An arginine stands beside a lysine on a helix of prefoldin subunit 5 (PFD5) from Arabidopsis thaliana, forming a positively charged spot amid leucines, isoleucines and polar side chains. This protein is our target, and the binder is an antibody Fv.

The target sequence is: MASSSSRGEMEKMGIDQLKALKEQADLEVNLLQDSLNNIRTATVRLDAAAAALNDLSLRPQGKKMLVPLTASLYVPGTLDEADKVLVDIGTGYFIEKTMDDGKDYCQRKINLLKSNFDQLFEVAAKKKSVADEAGMVLQAKVKQLTAATTS

The starting design is: VH: EVQLVESGGGLVRPGRSLRLSCTVSGFTFGDYAMSWVRQAPGKGLEWISFIYSKAYGGRTEYAASVKGRFTISRDDSKNIAYLQMNSLKTEDTAVYYCARDEDYGIYWEGYFDLWGQGTTVTVSS VL: DIQMTQSPSSLSASVGDRVTITCRTSQGISSALAWYQQKPGKAPKLLIFDASSLESGVPSRFSGSGSGTVFTLTISSLQPEDFAAYYCQQFNSYPLTFGQGTRLEIK

Predicted starting complex, target first:
Amino acid sequence: MASSSSRGEMEKMGIDQLKALKEQADLEVNLLQDSLNNIRTATVRLDAAAAALNDLSLRPQGKKMLVPLTASLYVPGTLDEADKVLVDIGTGYFIEKTMDDGKDYCQRKINLLKSNFDQLFEVAAKKKSVADEAGMVLQAKVKQLTAATTS
Amino acid sequence: EVQLVESGGGLVRPGRSLRLSCTVSGFTFGDYAMSWVRQAPGKGLEWISFIYSKAYGGRTEYAASVKGRFTISRDDSKNIAYLQMNSLKTEDTAVYYCARDEDYGIYWEGYFDLWGQGTTVTVSS
Amino acid sequence: DIQMTQSPSSLSASVGDRVTITCRTSQGISSALAWYQQKPGKAPKLLIFDASSLESGVPSRFSGSGSGTVFTLTISSLQPEDFAAYYCQQFNSYPLTFGQGTRLEIK
Repeated sequence: MASSSSRGEMEKMGIDQLKALKEQADLEVNLLQDSLNNIRTATVRLDAAAAALNDLSLRPQGKKMLVPLTASLYVPGTLDEADKVLVDIGTGYFIEKTMDDGKDYCQRKINLLKSNFDQLFEVAAKKKSVADEAGMVLQAKVKQLTAATTS
Repeated sequence: EVQLVESGGGLVRPGRSLRLSCTVSGFTFGDYAMSWVRQAPGKGLEWISFIYSKAYGGRTEYAASVKGRFTISRDDSKNIAYLQMNSLKTEDTAVYYCARDEDYGIYWEGYFDLWGQGTTVTVSS
Repeated sequence: DIQMTQSPSSLSASVGDRVTITCRTSQGISSALAWYQQKPGKAPKLLIFDASSLESGVPSRFSGSGSGTVFTLTISSLQPEDFAAYYCQQFNSYPLTFGQGTRLEIK
């Protein structure tokens, strides 16, 4: 049992306290799940961008242009009037990044996102366990109350 | 104007406590991870603590030199980050900077694009 | 912990000189390296991130290169405002660590 709230402590709580605990834990789990989904989506997009950069590095000889693929990364495009393509991944732009540097950037960000995902998943799992345990104790107390009022 | 302003430094005796504040303005504080970095007199930079945005769990990290003694926290409604420093030692004497991690939201990086001007902590008997 | 060793520890140079500062890491960090400038009595200022990417507003005379365990910061033509301390920092893993610094002084 590796929970911040033990089953024994919950069984001492009143029904209103258990409802509040469960509701707060459920809210926190939902918010953490949204954050996990955002990380997953960003990882998929970076994987796609890295694959596109790798594919393009096998084709164009001596030409480098960045074309938007995601909010976070761009790939080379044609050499028309856009000899230089600037990318804003936050508050700035890429000015000169080779395809190899772009691939390295993507891989480092993917590794960072995977690490952040794993740590956040652990937090969410612990909070979910608290919510589930509170729910079970609450259900049991409601059954006791219902049994006590039927005669 | 985008800025970070540290406060709360001063002279304290060894074994005592002090709380530093980092007041944030000009950007949405809750979206950023924040760190404390210190610099002893005439020495280099030492990262000491980090706190993630609460949207991503609010996880904290500490350098071994301060773990168990210092506590980083944040109050996003007030736009303030804190460093609670307990059991201070003479080797904790330094200028303390708060620094914004470049990462926005899910793209936490670990390098710092915005720094405060620092607050001085002197631990001396 | 990843140790960061800068060389040289101090350097004297004249305005207009080309200067190179090296940062070596005790283990591979891919491109997860930043460079900072710090003037006396001031906070550090980010110059380079991801080993070679120039931070917005930083003059183009600054450049960074390297990957893995060896990185360099180059100033192509020193200006009077460049005389400062310079630090490398890895952000590959916790704890985050800085080099010991390189002081660039007027010759």

All structures and binding changes described here are computed predictions, not experimental observations. Numbering is sequential along each chain. Binder residues carry the prefix VH or VL, and unprefixed residues belong to the target. Each mutant is built on and compared with the baseline, the best design so far.

From what the model says, pairing VH Y52R with VH R59I likely enhances binding greatly. The starting design cannot be placed reliably on the target, whereas now VH Arg52 hydrogen-bonds to Gln119 and VH Ile59 rests against Gln119 and Val123. A branched hydrocarbon plausibly suits the valine better than a charged arginine, although the two swaps cannot be credited separately. Both enter the baseline.

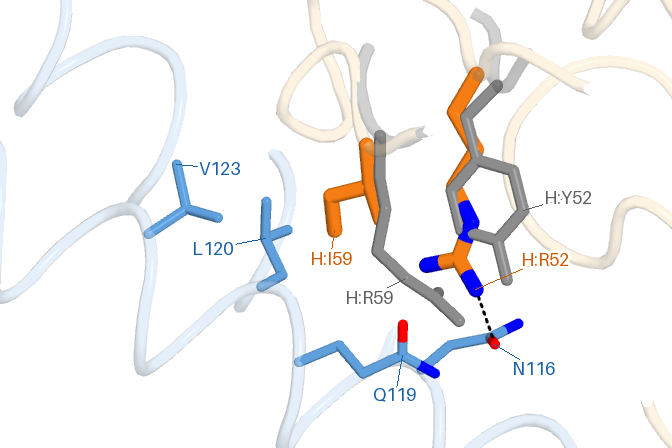
VH R59I and VH Y52R near Asn116, Gln119, Leu120 and Val123, with old side chains gray, new ones orange and target residues blue. In every panel, a dashed line is a polar contact in that particular model; the text goes by what most predictions agree on, which may be fewer bonds.

Applied to this baseline, VH I59T with VL Y94W probably disfavors binding in the model. The smaller, more polar threonine only grazes Gln119 and Val123. Neither aromatic residue at VL 94 keeps hold of the target, so suspicion falls on the lost isoleucine packing.

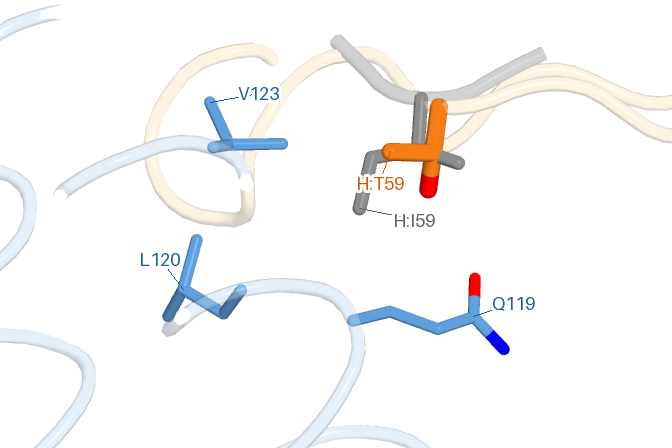
VH I59T beside Gln119, Leu120 and Val123.

The mutant carrying VH I59T, VL F91Y and VL N92D is predicted to bind less avidly than the baseline. Packing at VH 59 again loosens. Either ring at VL 91 merely brushes Arg108, and VL Asp92, despite its complementary charge, loses the asparagine's faint contact with that arginine.

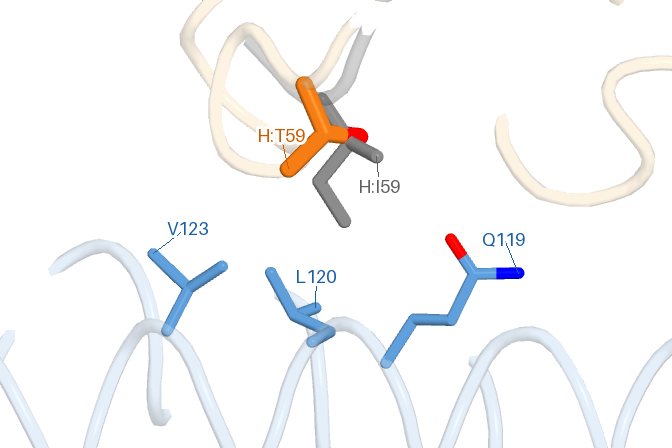
VH I59T with Gln119, Leu120 and Val123.

The model suggests that VH G30S, VH D31Y and VH I59T leave affinity lower than before. VH positions 30 and 31 make no lasting target contact in either form. VH Thr59 keeps Gln119 but gives up Val123, a plausible cost, although contacts also rearrange elsewhere.

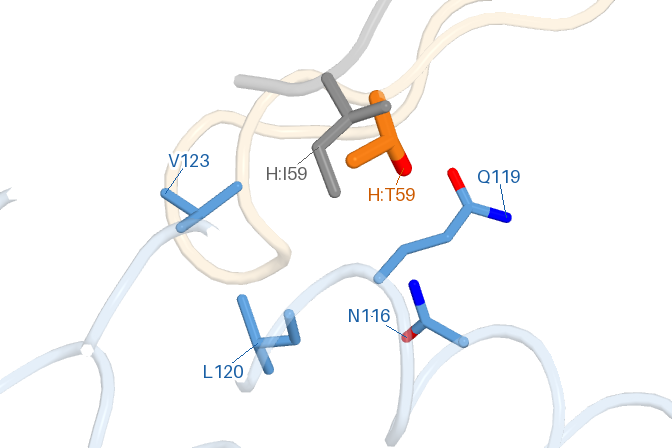
VH I59T near Asn116, Gln119, Leu120 and Val123.

For VH I59T with VL S30R, the predicted call is far worse. Where serine hardly reached the target, VL Arg30 forms a salt bridge with Asp104 and a hydrogen bond to Gln107. VH Thr59 bonds to Asn116 and lies against Gln119 and Leu120, leaving Val123. However, the antibody shifts, and VH Tyr56 loses Ser35 and Asn38. New polar bonds apparently need not repay a disturbed fit.

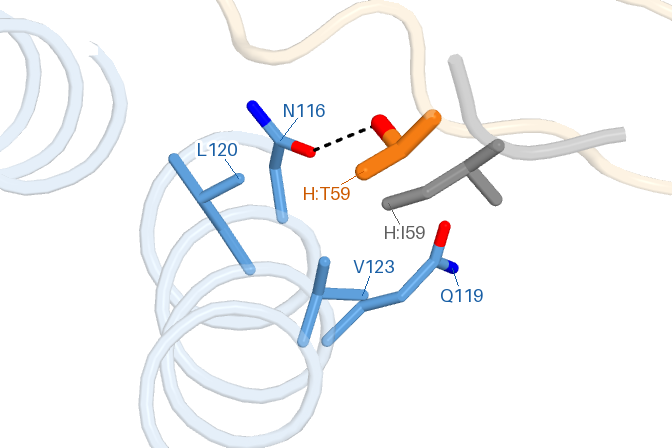
VH I59T alongside Asn116, Gln119, Leu120 and Val123.

According to the model, combining VL D50E, VL S53I and VL L96Y likely has little effect on binding. The longer acid at VL 50 retains Tyr105 and Arg108 while trading a salt bridge with Lys97 for one with Lys109. VL Ile53 settles on Ile89 and Ile95, where serine made only glancing contact, and VL 96 stays unengaged. The extra packing brings no evident net benefit, and the baseline stands.

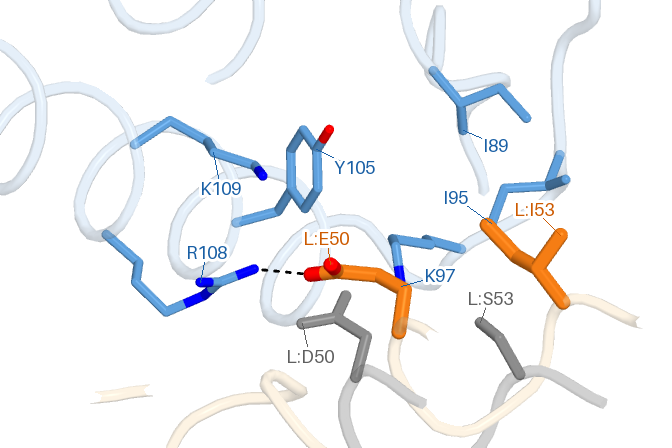
VL D50E and VL S53I among Ile89, Ile95, Lys97, Tyr105, Arg108 and Lys109.

Applied together, VH G58Y, VH E102R and VL D50E are predicted to favor binding. VL Glu50 releases Lys97, keeps Tyr105 and its bridge to Arg108, and reaches Ile95, perhaps through its extra methylene. VH 58 has no stable contact, while VH 102 goes from skimming Thr91 to skimming Tyr93. The benefit may be partly indirect, since VH Lys54 and VH Ala55 now meet Leu31. All three swaps are carried forward.

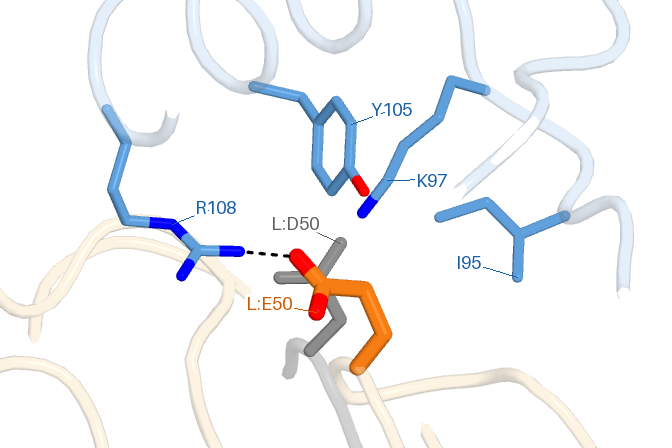
VL D50E with Ile95, Lys97, Tyr105 and Arg108.

The model suggests that VH G57W, VH E109Y and VL S53I lower affinity. Tryptophan covers Glu28, Leu31, Leu32 and Leu120, far more than glycine could, and VL Ile53 lies against Ile89, Tyr93 and Ile95. VH Tyr109 meets Leu112 and bonds to Ser115, but forfeits the salt bridge to Lys109. That loss, or the disruption of VH Lys54 and VH Ala55 contacts near the bulky indole, may outweigh the gains.

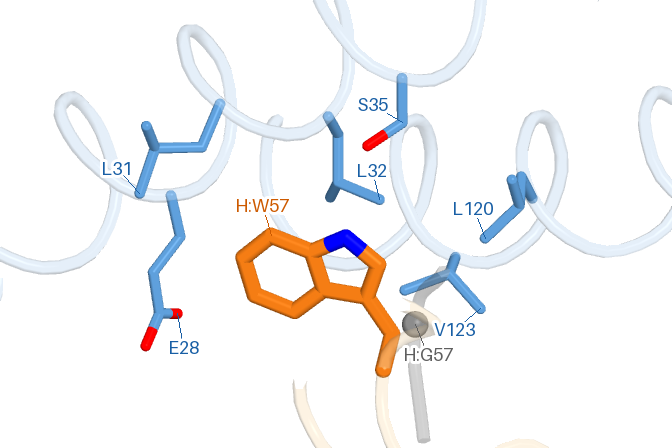
VH G57W near Glu28, Leu31, Leu32 and Leu120.

The mutant with VH A33T, VH F50Y and VH Y104E is expected to bind about as well as the baseline. None of the old side chains engages the target consistently, and among the new ones only VH Tyr50 brushes it, at Gln119. These swaps are not kept.

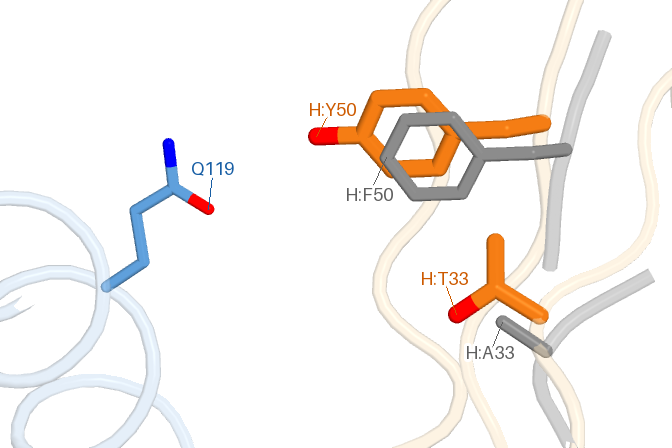
VH F50Y and VH A33T with Gln119.

For VH D103G, VH G110D and VL S53I, the computed call is slightly worse. Glycine at VH 103 removes light contacts with Gly90 and Thr91 and may loosen the CDR-H3 loop, while VH 110 remains unengaged. VL Ile53 again finds Ile89 and Ile95, but VH Tyr56 loses Ile39 and VL Glu50 loses Tyr105.

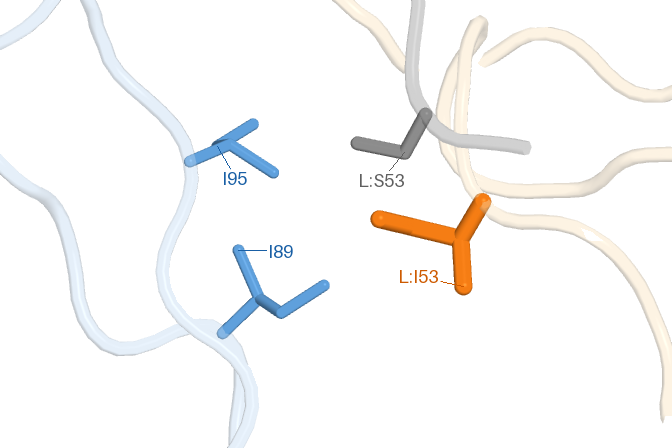
VL S53I beside Ile89 and Ile95.

By the model's account, VH G110D alone likely leaves binding about the same. Neither residue holds on to the target, and nearby contact changes appear to balance. The swap is set aside, but it seems insufficient to explain the preceding dip.

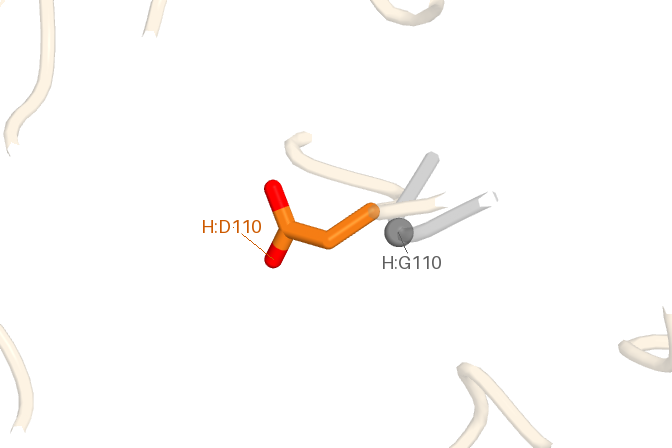
VH G110D, with no target residue close enough to draw.

Applied to the baseline, VH F50Y with VL S53I, VL N92L and VL L96Y slightly favors predicted binding. VL Ile53 turns a marginal touch on Ile95 into packing across Ile89, Tyr93 and Ile95. VL Leu92 leans on Arg108 more fully than asparagine did, presumably along its hydrocarbon stem. Neither new tyrosine makes a persistent contact, so the nonpolar additions are the likelier contributors. All four join the baseline.

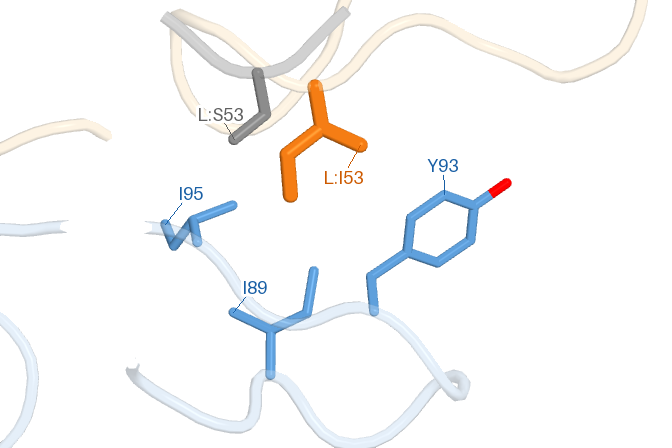
VL S53I with Ile89, Tyr93 and Ile95.

The model suggests that VH A55Y, VH I106L and VL E50D leave affinity lower than before. VH Ile106 nestles against Ile39, Ala42 and Leu113, with its backbone bonded to Asn116. Leucine, equal in size but differently branched, contacts only Asn38 and Ile39. VH Tyr55 preserves alanine's contacts and VL Asp50 regains Lys97, so poorer fit at VH 106 is a reasonable, though unisolated, explanation.

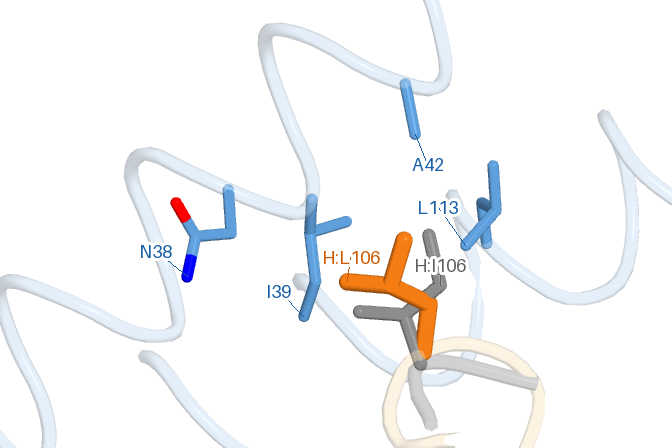
VH I106L among Asn38, Ile39, Ala42 and Leu113.

The VH I59V mutant is predicted to bind less avidly than the baseline. Valine remains nonpolar and branched, yet with one carbon fewer it scarcely reaches Gln119 and Val123. This lone swap suggests that reach matters here, in keeping with the threonine mutants.

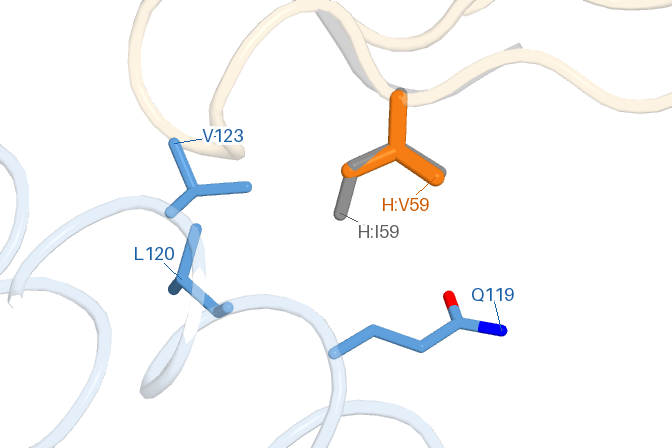
VH I59V beside Gln119, Leu120 and Val123.

The best design overall therefore carries F50Y, Y52R, G58Y, R59I and E102R in VH, and D50E, S53I, N92L and L96Y in VL. Its interface is modelled with confidence, and its predicted binding is far better than at the start.

Its sequence is: VH: EVQLVESGGGLVRPGRSLRLSCTVSGFTFGDYAMSWVRQAPGKGLEWISYIRSKAYGYITEYAASVKGRFTISRDDSKNIAYLQMNSLKTEDTAVYYCARDRDYGIYWEGYFDLWGQGTTVTVSS VL: DIQMTQSPSSLSASVGDRVTITCRTSQGISSALAWYQQKPGKAPKLLIFEASILESGVPSRFSGSGSGTVFTLTISSLQPEDFAAYYCQQFLSYPYTFGQGTRLEIK

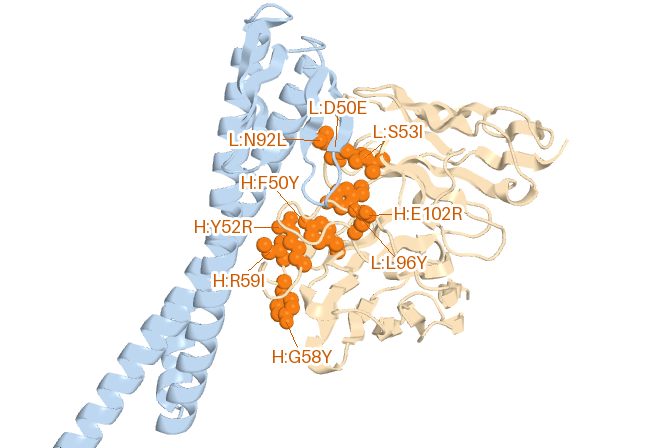
The final complex, with the target pale blue, the binder pale orange and changed side chains as orange spheres.

Against this target, the predictions favor closely fitted nonpolar side chains on the helices: isoleucine at VH 59 for Gln119 and Val123 and, less certainly, isoleucine at VH 106 for Ile39, Ala42 and Leu113. VH Tyr56 and VH Tyr107 supply aromatic packing, while VH Arg52 and the CDR-H3 backbone hydrogen-bond to Asn116. Glutamates at VH 109 and VL 50 complement the basic spot formed by Arg108 and Lys109, and nonpolar residues at VL 53 and VL 92 may add a little.

The predictions argue against shortening VH 59, and caution against combinations that reshape VH 106, put bulk at VH 57 while removing the VH 109 charge, or gain polar bonds at the price of shifting the antibody.